Q: What is the target?

A: It is a DUF4377 domain-containing protein from Altererythrobacter, possibly a single domain of it. The binder is a nanobody.

Q: Here are the sequences, each numbered sequentially rather than by an antibody scheme.

Target: MPIASALGLILASTPVYLADTPVFRSYALASDLSVTAVAIIEDSRCETPAPCFGRDRLLVAAVVRDRGHDWEYSAELGEPIFLREGVLTLVDTATPPREGSAIPLSRYRLDWVFEPYE

Starting nanobody: QVQLQESGGGLVQAGGSLRLSCAASGTISSLNKMGWYRQAPGKEREFVATIRGDVFIRYADSVKGRFTISRDNAKNTVYLQMNSLKPEDTAVYYCAVEKRYRSSYSSSWDYWGQGTQVTVSS

Computed backbone of the complex, before any changes:
């Protein structure tokens, strides 16, 4: 079997979906690559249907461990983070916006997608 | 520009089942959030279920265990399988889409369907 036939078969890496992740737990994205949410930097999301006059942001402090080294990122909802091995995005949260008092850190559940490069 | 077309509504007796479909046309990604909302007469529109990437699934507490959302990415279609229907499930059901790259604004559903009536008789 010629090598050219084997090279015509591309084994693409599949995205990693991380649903309902709590803060302070590490989740693998790839070999020697993991993410841990460590804090909520800002949660100024507006309650719906009320008019939104504020900043309306969700920013999560995340630590990416890559081959034993830690890198700190500010993960904003919907904004891609370009890592060496792929793209990490905080895509959603099941945690509703606050209704008065601050949301306890233990109540956050975060959805991530990691899309490896080819 | 996304256009949404719901189907599958109708009249059913309590305890019965219905399957709603919503076909999306236009540019849409499997990572865009799709969902179902419903509105009964005289009430505010309420969340029913959402799905993103075939994996991130949410249900309203009132429908958990009875309704199942699913998605066919090849057809850009989202489904709502509704089992064990109750009279209180009677409403117009709306399909909605949120684009992945939209801002962090809370009510970010960008496109809505026309709605399909579901009526559950006792």
């Amino acid at each position: 079997m010629p090598i050219a036939s084997a090279l015509g078969l591309i084994l693409a890496s599949t995205p990693v979906y991380l649903a309902d992740t709590p803060v302070f737990r590490s989740y693998a994205l790839a070999s020697d690559l993991s993410v841990t949410a460590v804090a909520i930097i800002e949660d100024s999301r507006c309650e719906t249907p009320a008019p939104c006059f504020g900043r309306d942001r969700l920013l999560v402090a995340a630590v990416v461990r890559d081959r034993g080294h830690d890198w700190e990122y500010s993960a904003e909802l919907g904004e891609p983070i370009f890592l060496r091995e792929g793209v990490l995005t905080l895509v959603d949260t099941a945690t509703p916006p606050r209704e008065g008092s601050a949301i306890p850190l233990s109540r956050y559940r975060l959805d991530w997608v990691f899309e490896p490069y080819e | 520009q996304v256009q949404l077309q719901e189907s599958g509504g109708g009249l059913v007796q309590a305890g019965g089942s219905l399957r709603l479909s919503c076909a999306a046309s236009g540019t849409i990604s499997s990572l865009n959030k799709m969902g179902w909302y419903r509105q009964a007469p005289g009430k505010e529109r309420e969340f029913v279920a959402t799905i993103r990437g075939d994996v991130f699934i949410r249900y309203a507490d009132s429908v958990k265990g009875r309704f199942t959302i699913s998605r066919d990415n090849a057809k850009n279609t989202v489904y709502l399988q509704m089992n064990s229907l109750k009279p209180e499930d009677t409403a117009v059901y709306y399909c909605a889409v949120e684009k992945r790259y939209r801002s962090s604004y809370s009510s970010s559903w960008d496109y809505w369907g026309q709605g399909t009536q579901v009526t559950v008789s006792s």

Where is the site?

A: It spans target strands around Y17, L90 to T93 and D111 to E115, and loops including R45 to T48, G78 and A94 to P97. The starting nanobody, our initial running best, has no reliable placement on the target. All structures and outcomes here come from computation, not experiment.

Q: Categorise the binder mutations F56W+S104K: affinity-enhancing, affinity-reducing or affinity-neutral.

A: Affinity-reducing, by prediction. The candidate enlarges an aromatic side chain in CDR2 and adds a positive charge to CDR3. Neither it nor the start docks convincingly, so contacts cannot explain the decline.

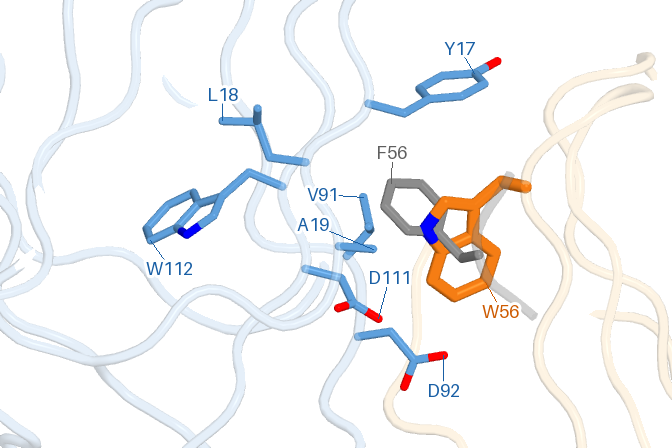
F56W is shown with the old side chain in gray, the new one in orange and target residues, including Y17, V91 and D111, in blue. Throughout, dashed lines are the polar contacts of just the one model drawn; the discussion ignores those that don't recur across predictions.

Q: Is R52E+F56M deleterious to binding?

A: Yes, it is predicted to be deleterious. In CDR2, a positive charge turns negative and a ring becomes a flexible chain. The binding position stays uncertain, so the cause is unclear.

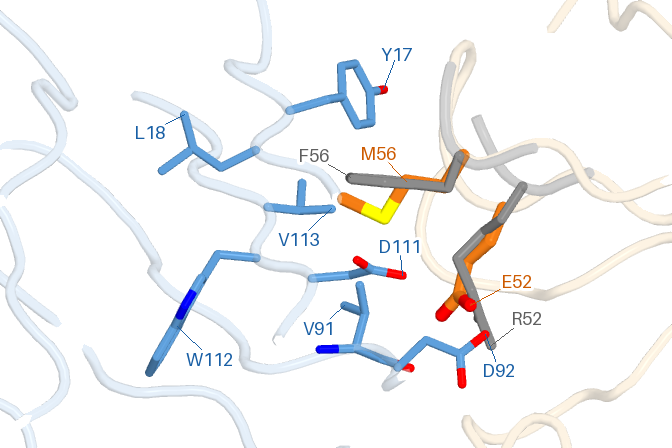
R52E and F56M are shown with target Y17, V91, D92 and V113.

Q: Does R52Q+Y105R reduce affinity?

A: No, it leaves predicted affinity about as is. CDR2 loses an arginine and CDR3 gains one. With neither design reliably placed, the tie says little about either position, and the start remains the running best.

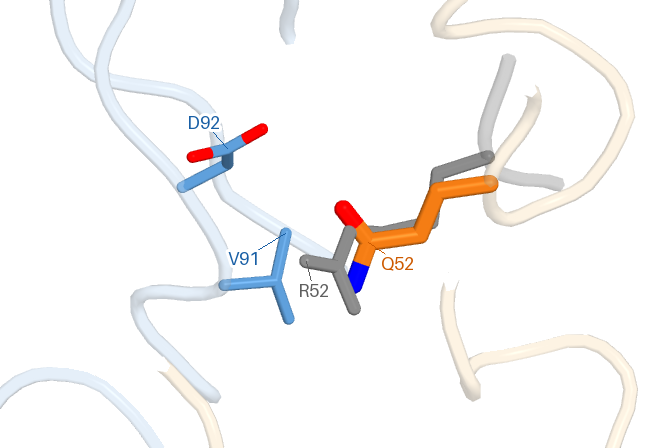
R52Q is shown with target V91 and D92.

Q: Indicate whether Y101H+S107G raises, lowers or preserves binding.

A: It raises predicted binding, and a credible complex emerges. In CDR3, H101 grazes target G78, while G107 makes no lasting contact. A smaller ring or a more flexible backbone may help the loop settle, but the two effects cannot be separated. This candidate becomes the running best.

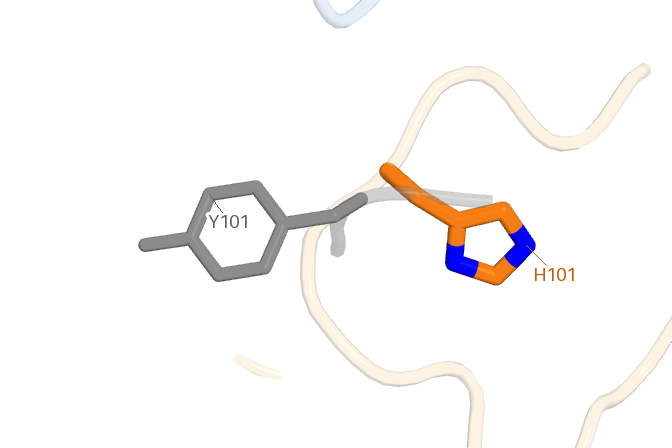
Y101H is shown, with no target residue near enough to draw.

Q: How would you categorise S30T+R52Y+Y105R?

A: Strongly affinity-reducing in the prediction. In the running best, binder R52 lies against target V91, hydrogen-bonds to its backbone and forms a salt bridge with D92. Binder Y105 rests on target P96 and P97, while S30 in CDR1 has no regular partner.

The candidate has no dependable placement. Losing the charge pair and the ring against the prolines is a plausible cause, though no mutation is isolated.

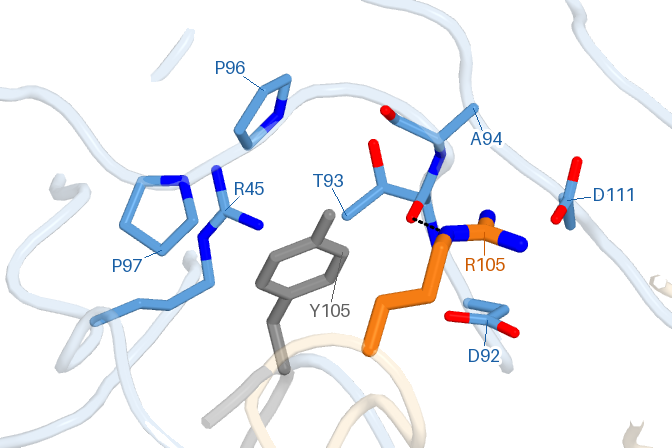
Y105R is shown with target R45, A94, P96 and P97.

Q: Is F56Y deleterious?

A: Yes, severely so in the model. Binder F56 nestles among target Y17, L18, A19, V91, D111 and V113, a largely nonpolar patch. Tyrosine adds only a hydroxyl, yet the complex becomes uncertain. The patch probably lacks room or a suitable partner for a polar tip.

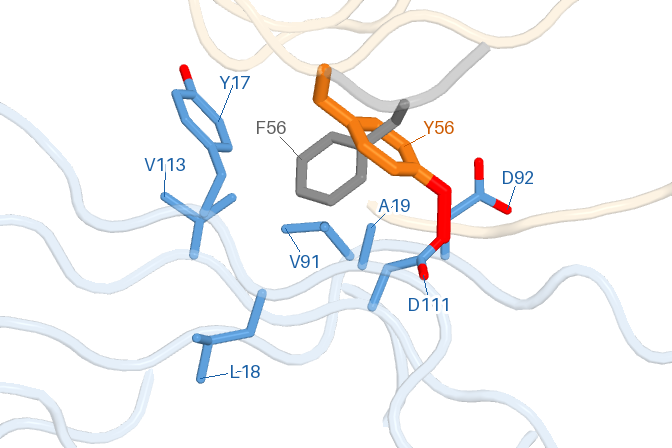
F56Y is shown with target Y17, A19, V91, D111 and V113.

Q: Does F56E+R58T+S104T reduce affinity?

A: Yes, predicted affinity falls sharply and the docking becomes unreliable. Glutamate replaces the F56 ring with a negative charge beside target D111. The candidate also removes binder R58, which forms salt bridges with target D20 and D111 and touches A94. It adds a branch to binder S104, which hydrogen-bonds to target D56. Any of these could contribute.

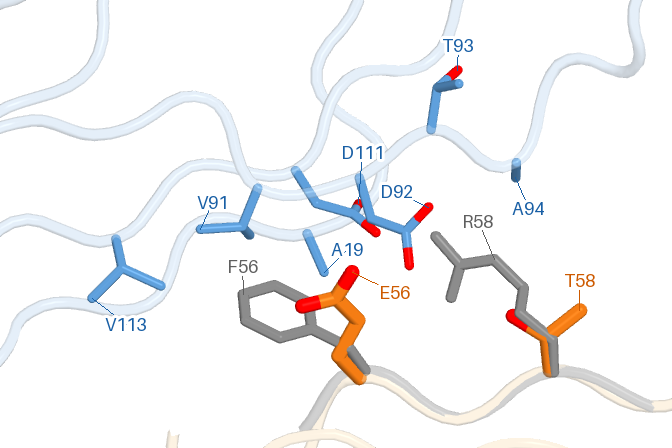
F56E and R58T are laid onto the earlier design's pose, with target V91, A94, D111 and V113.

Q: Does K33L+R100K+S108D raise, lower or preserve binding?

A: It raises it, according to the prediction. K33 in CDR1 gives up a salt bridge with target D92, which leucine only brushes. Positions 100 and 108 in CDR3 have no stable target contact before or after.

Elsewhere, binder S104 now hydrogen-bonds to D92 through both backbone and side chain, and binder H101 bonds to the backbone of target V91. Binder R58 loses its contacts with D20, A94 and D111. Removing the lysine may free D92 for CDR3, although no mutation can take sole credit. All three carry forward into the new running best.

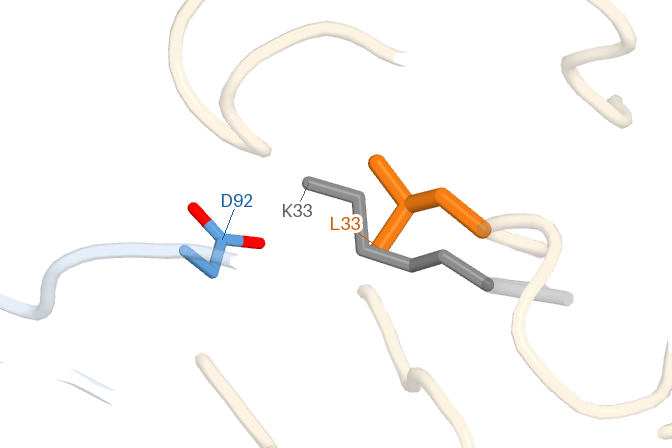
K33L is shown with target D92.

Q: Which category fits R58K+Y105I?

A: Affinity-reducing, by a wide predicted margin. R58 has no persistent contact by now, but Y105 lies along target A94 to P97 and hydrogen-bonds to T48 and the A94 backbone. The candidate cannot be placed with confidence. Isoleucine lacks both the flat ring and the hydroxyl, making it the likelier cause, though R58K may contribute.

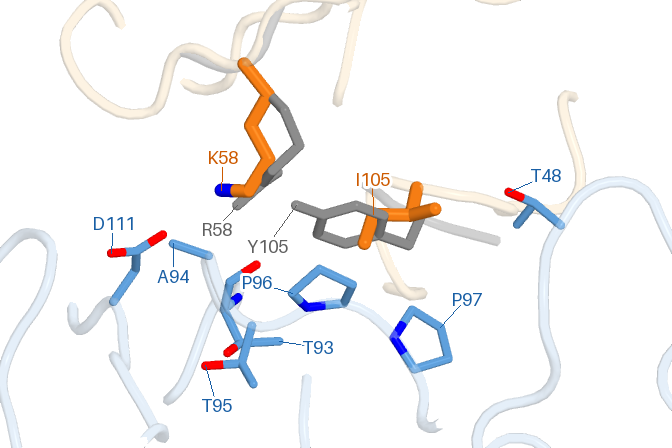
R58K and Y105I are laid onto the earlier design's pose, with target T48, A94, P96, P97 and D111.

Q: Is S104N deleterious to binding?

A: Yes, the prediction is much worse. Serine holds target D92 with its hydroxyl and its backbone. Asparagine can also form hydrogen bonds, but it is longer, and no clear binding position survives. The spacing here appears to suit a short donor.

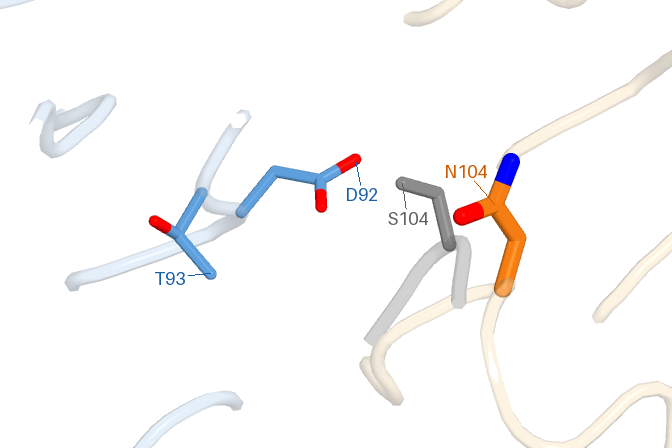
S104N is shown with target D92 and T93.

Q: Does S104G reduce affinity?

A: Yes, it greatly reduces computed affinity. Glycine keeps only a glancing contact with target D92, and binder H101 loses its hold on target V91. Binder R58 gains a salt bridge with D92, apparently without compensating. Smallness alone seems insufficient: the serine hydroxyl may also steady the surrounding loop.

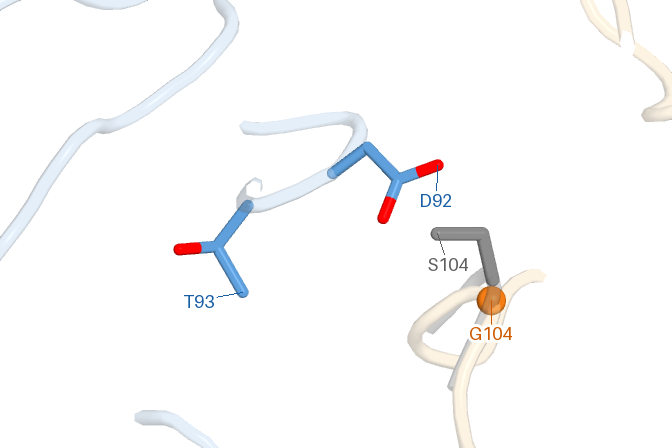
S104G is shown with target D92 and T93.

Q: Indicate what L33Q+S103R does to binding.

A: It lowers predicted binding substantially. Binder L33 just reaches target D92, and binder S103 lightly touches target R45, L77 and D92. With both replaced, the docking is uncertain. Arginine might crowd this space or repel R45, and glutamine might disturb the bonding around D92, but their effects are not separated.

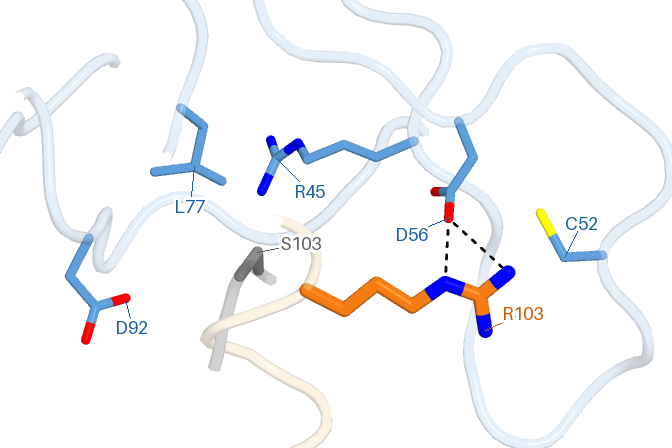
S103R is shown with target R45, D56, L77 and D92.

Q: Categorise E98N.

A: Strongly affinity-enhancing, by prediction. Neither residue at this position near the base of CDR3 makes sustained contact with the target, so contacts do not explain the gain. Removing a negative charge could help against an acidic target, or could alter the loop's shape, but both ideas are conjecture. This candidate is now the running best.

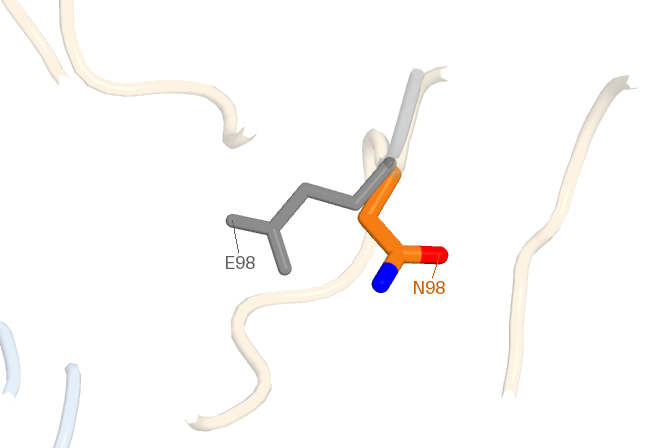
E98N is shown, with no target residue close enough to draw.

Q: Is R52I+F56I deleterious?

A: Yes, it is predicted to be highly deleterious. I52 still touches target V91 but loses the backbone hydrogen bond and the D92 salt bridge. I56 reaches Y17 and D111 but not A19, V91 or V113, which phenylalanine also covers.

Binder H101 comes away from V91 too. New contacts from binder L31 to target E115 and from binder R58 to target A94 do not make up the difference. Nonpolar character alone seems a poor substitute for these side chains.

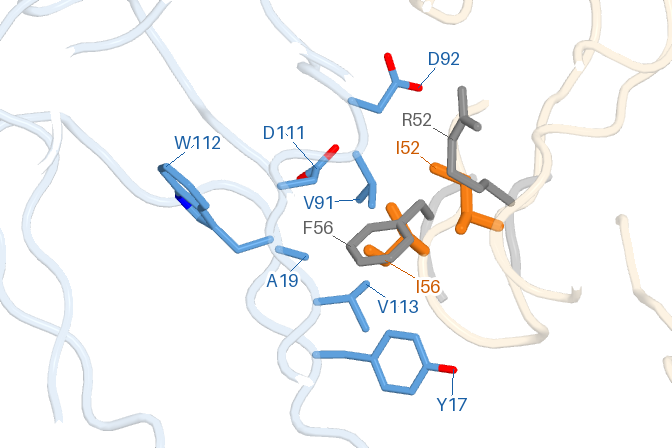
R52I and F56I are shown with target Y17, V91, D92, D111 and V113.

Q: Does L33P reduce affinity?

A: Yes, modelled affinity drops steeply. Proline loses leucine's faint contact with target D92. Binder R52 presses closer to D92, while binder H101 loses both its hydrogen bond and its packing with target V91. The damage is probably indirect, with proline's constrained backbone disturbing the support for neighbouring loops.

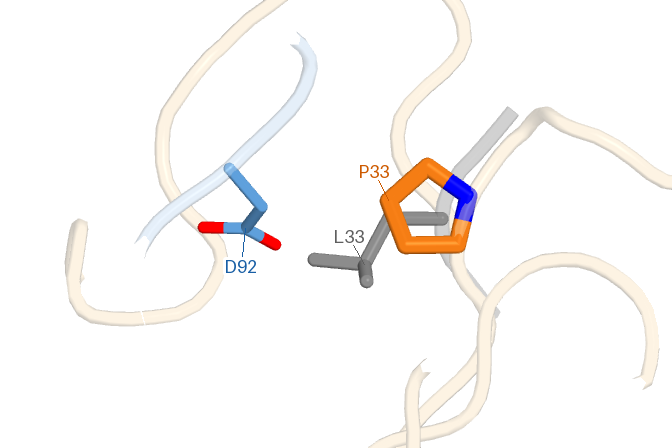
L33P is shown with target D92.

Q: Indicate whether H101I raises, lowers or preserves binding.

A: It lowers predicted binding a great deal. Isoleucine still sits against target G78 and V91, and binder R52 gains packing with target D92. However, histidine's hydrogen bond to the V91 backbone is gone. That suggests this position needs a well-placed polar group as well as bulk.

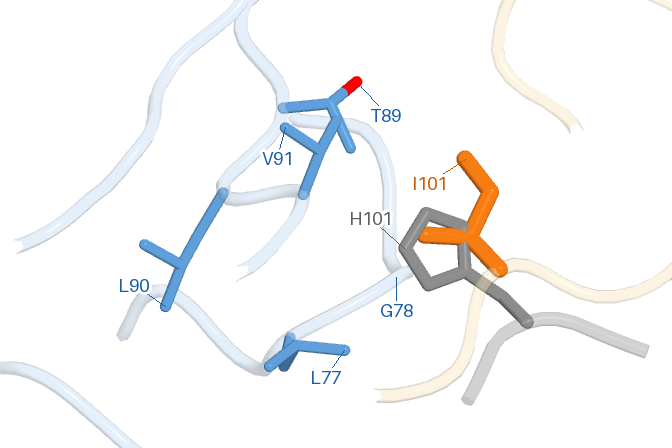
H101I is shown with target L77, G78, L90 and V91.

Q: How would you categorise V55M+Y105M?

A: Markedly affinity-reducing in the model. In CDR2, methionine touches target Y17 just as valine does. M105 retains target A94 and P96, but loses T95, P97 and the hydrogen bond to the A94 backbone. Binder S103 gains a hydrogen bond to target D92 without rescuing the candidate. The missing tyrosine is the more evident explanation, though V55M is not tested alone.

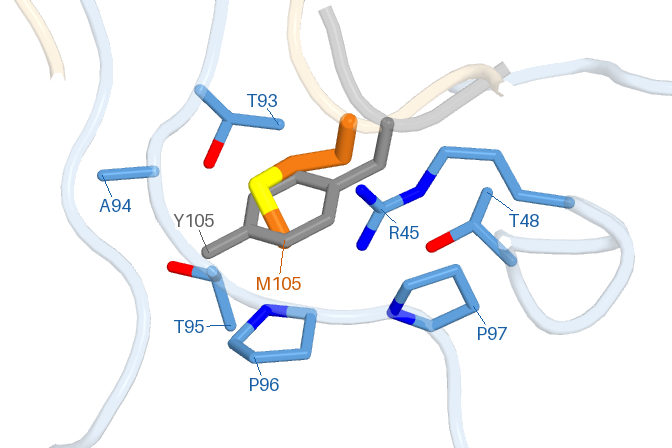
Y105M is shown with target A94, T95, P96 and P97.

Q: Which design is best overall?

A: The one carrying K33L+E98N+R100K+Y101H+S107G+S108D. It is predicted to bind far better than the start, with a confidently modelled interface.

Final nanobody: QVQLQESGGGLVQAGGSLRLSCAASGTISSLNLMGWYRQAPGKEREFVATIRGDVFIRYADSVKGRFTISRDNAKNTVYLQMNSLKPEDTAVYYCAVNKKHRSSYSGDWDYWGQGTQVTVSS

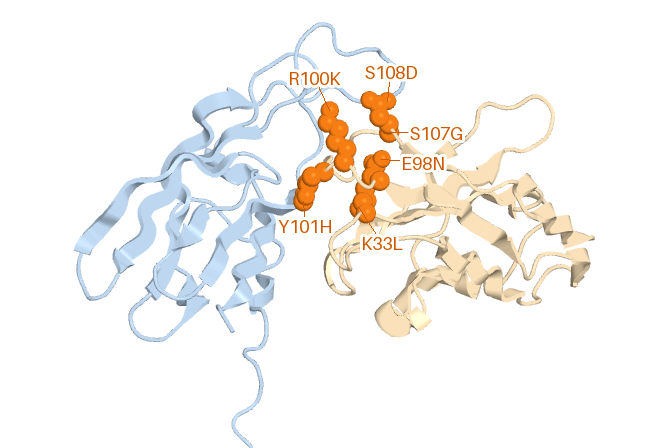
The whole final complex is shown with the target in pale blue, the binder in pale orange and the side chains that differ from the start as orange spheres.

Q: What does this target want from a binder?

A: The predictions favor precise polar contacts around target V91 and D92, flanked by aromatic rings. Binder R52 supplies a positive charge for D92 and a hydrogen bond to the V91 backbone. H101 offers a polar ring that also bonds to that backbone, and S104 gives D92 a short hydroxyl donor.

On one side, binder F56 covers target Y17, A19, V91, D111 and V113 with a plain nonpolar ring, while binder V55 meets Y17 and L31 meets V113. On the other, binder Y105 lies along target A94 to P97 and bonds to the A94 backbone. The predictions also favor asparagine over glutamate at binder position 98 and leucine at 33, despite little or no direct contact.

They argue against a hydroxyl on F56, lengthening or removing the S104 side chain, isoleucine at 101 and proline at 33. Replacing R52 or Y105 also looks risky, although that evidence comes only from combined mutations.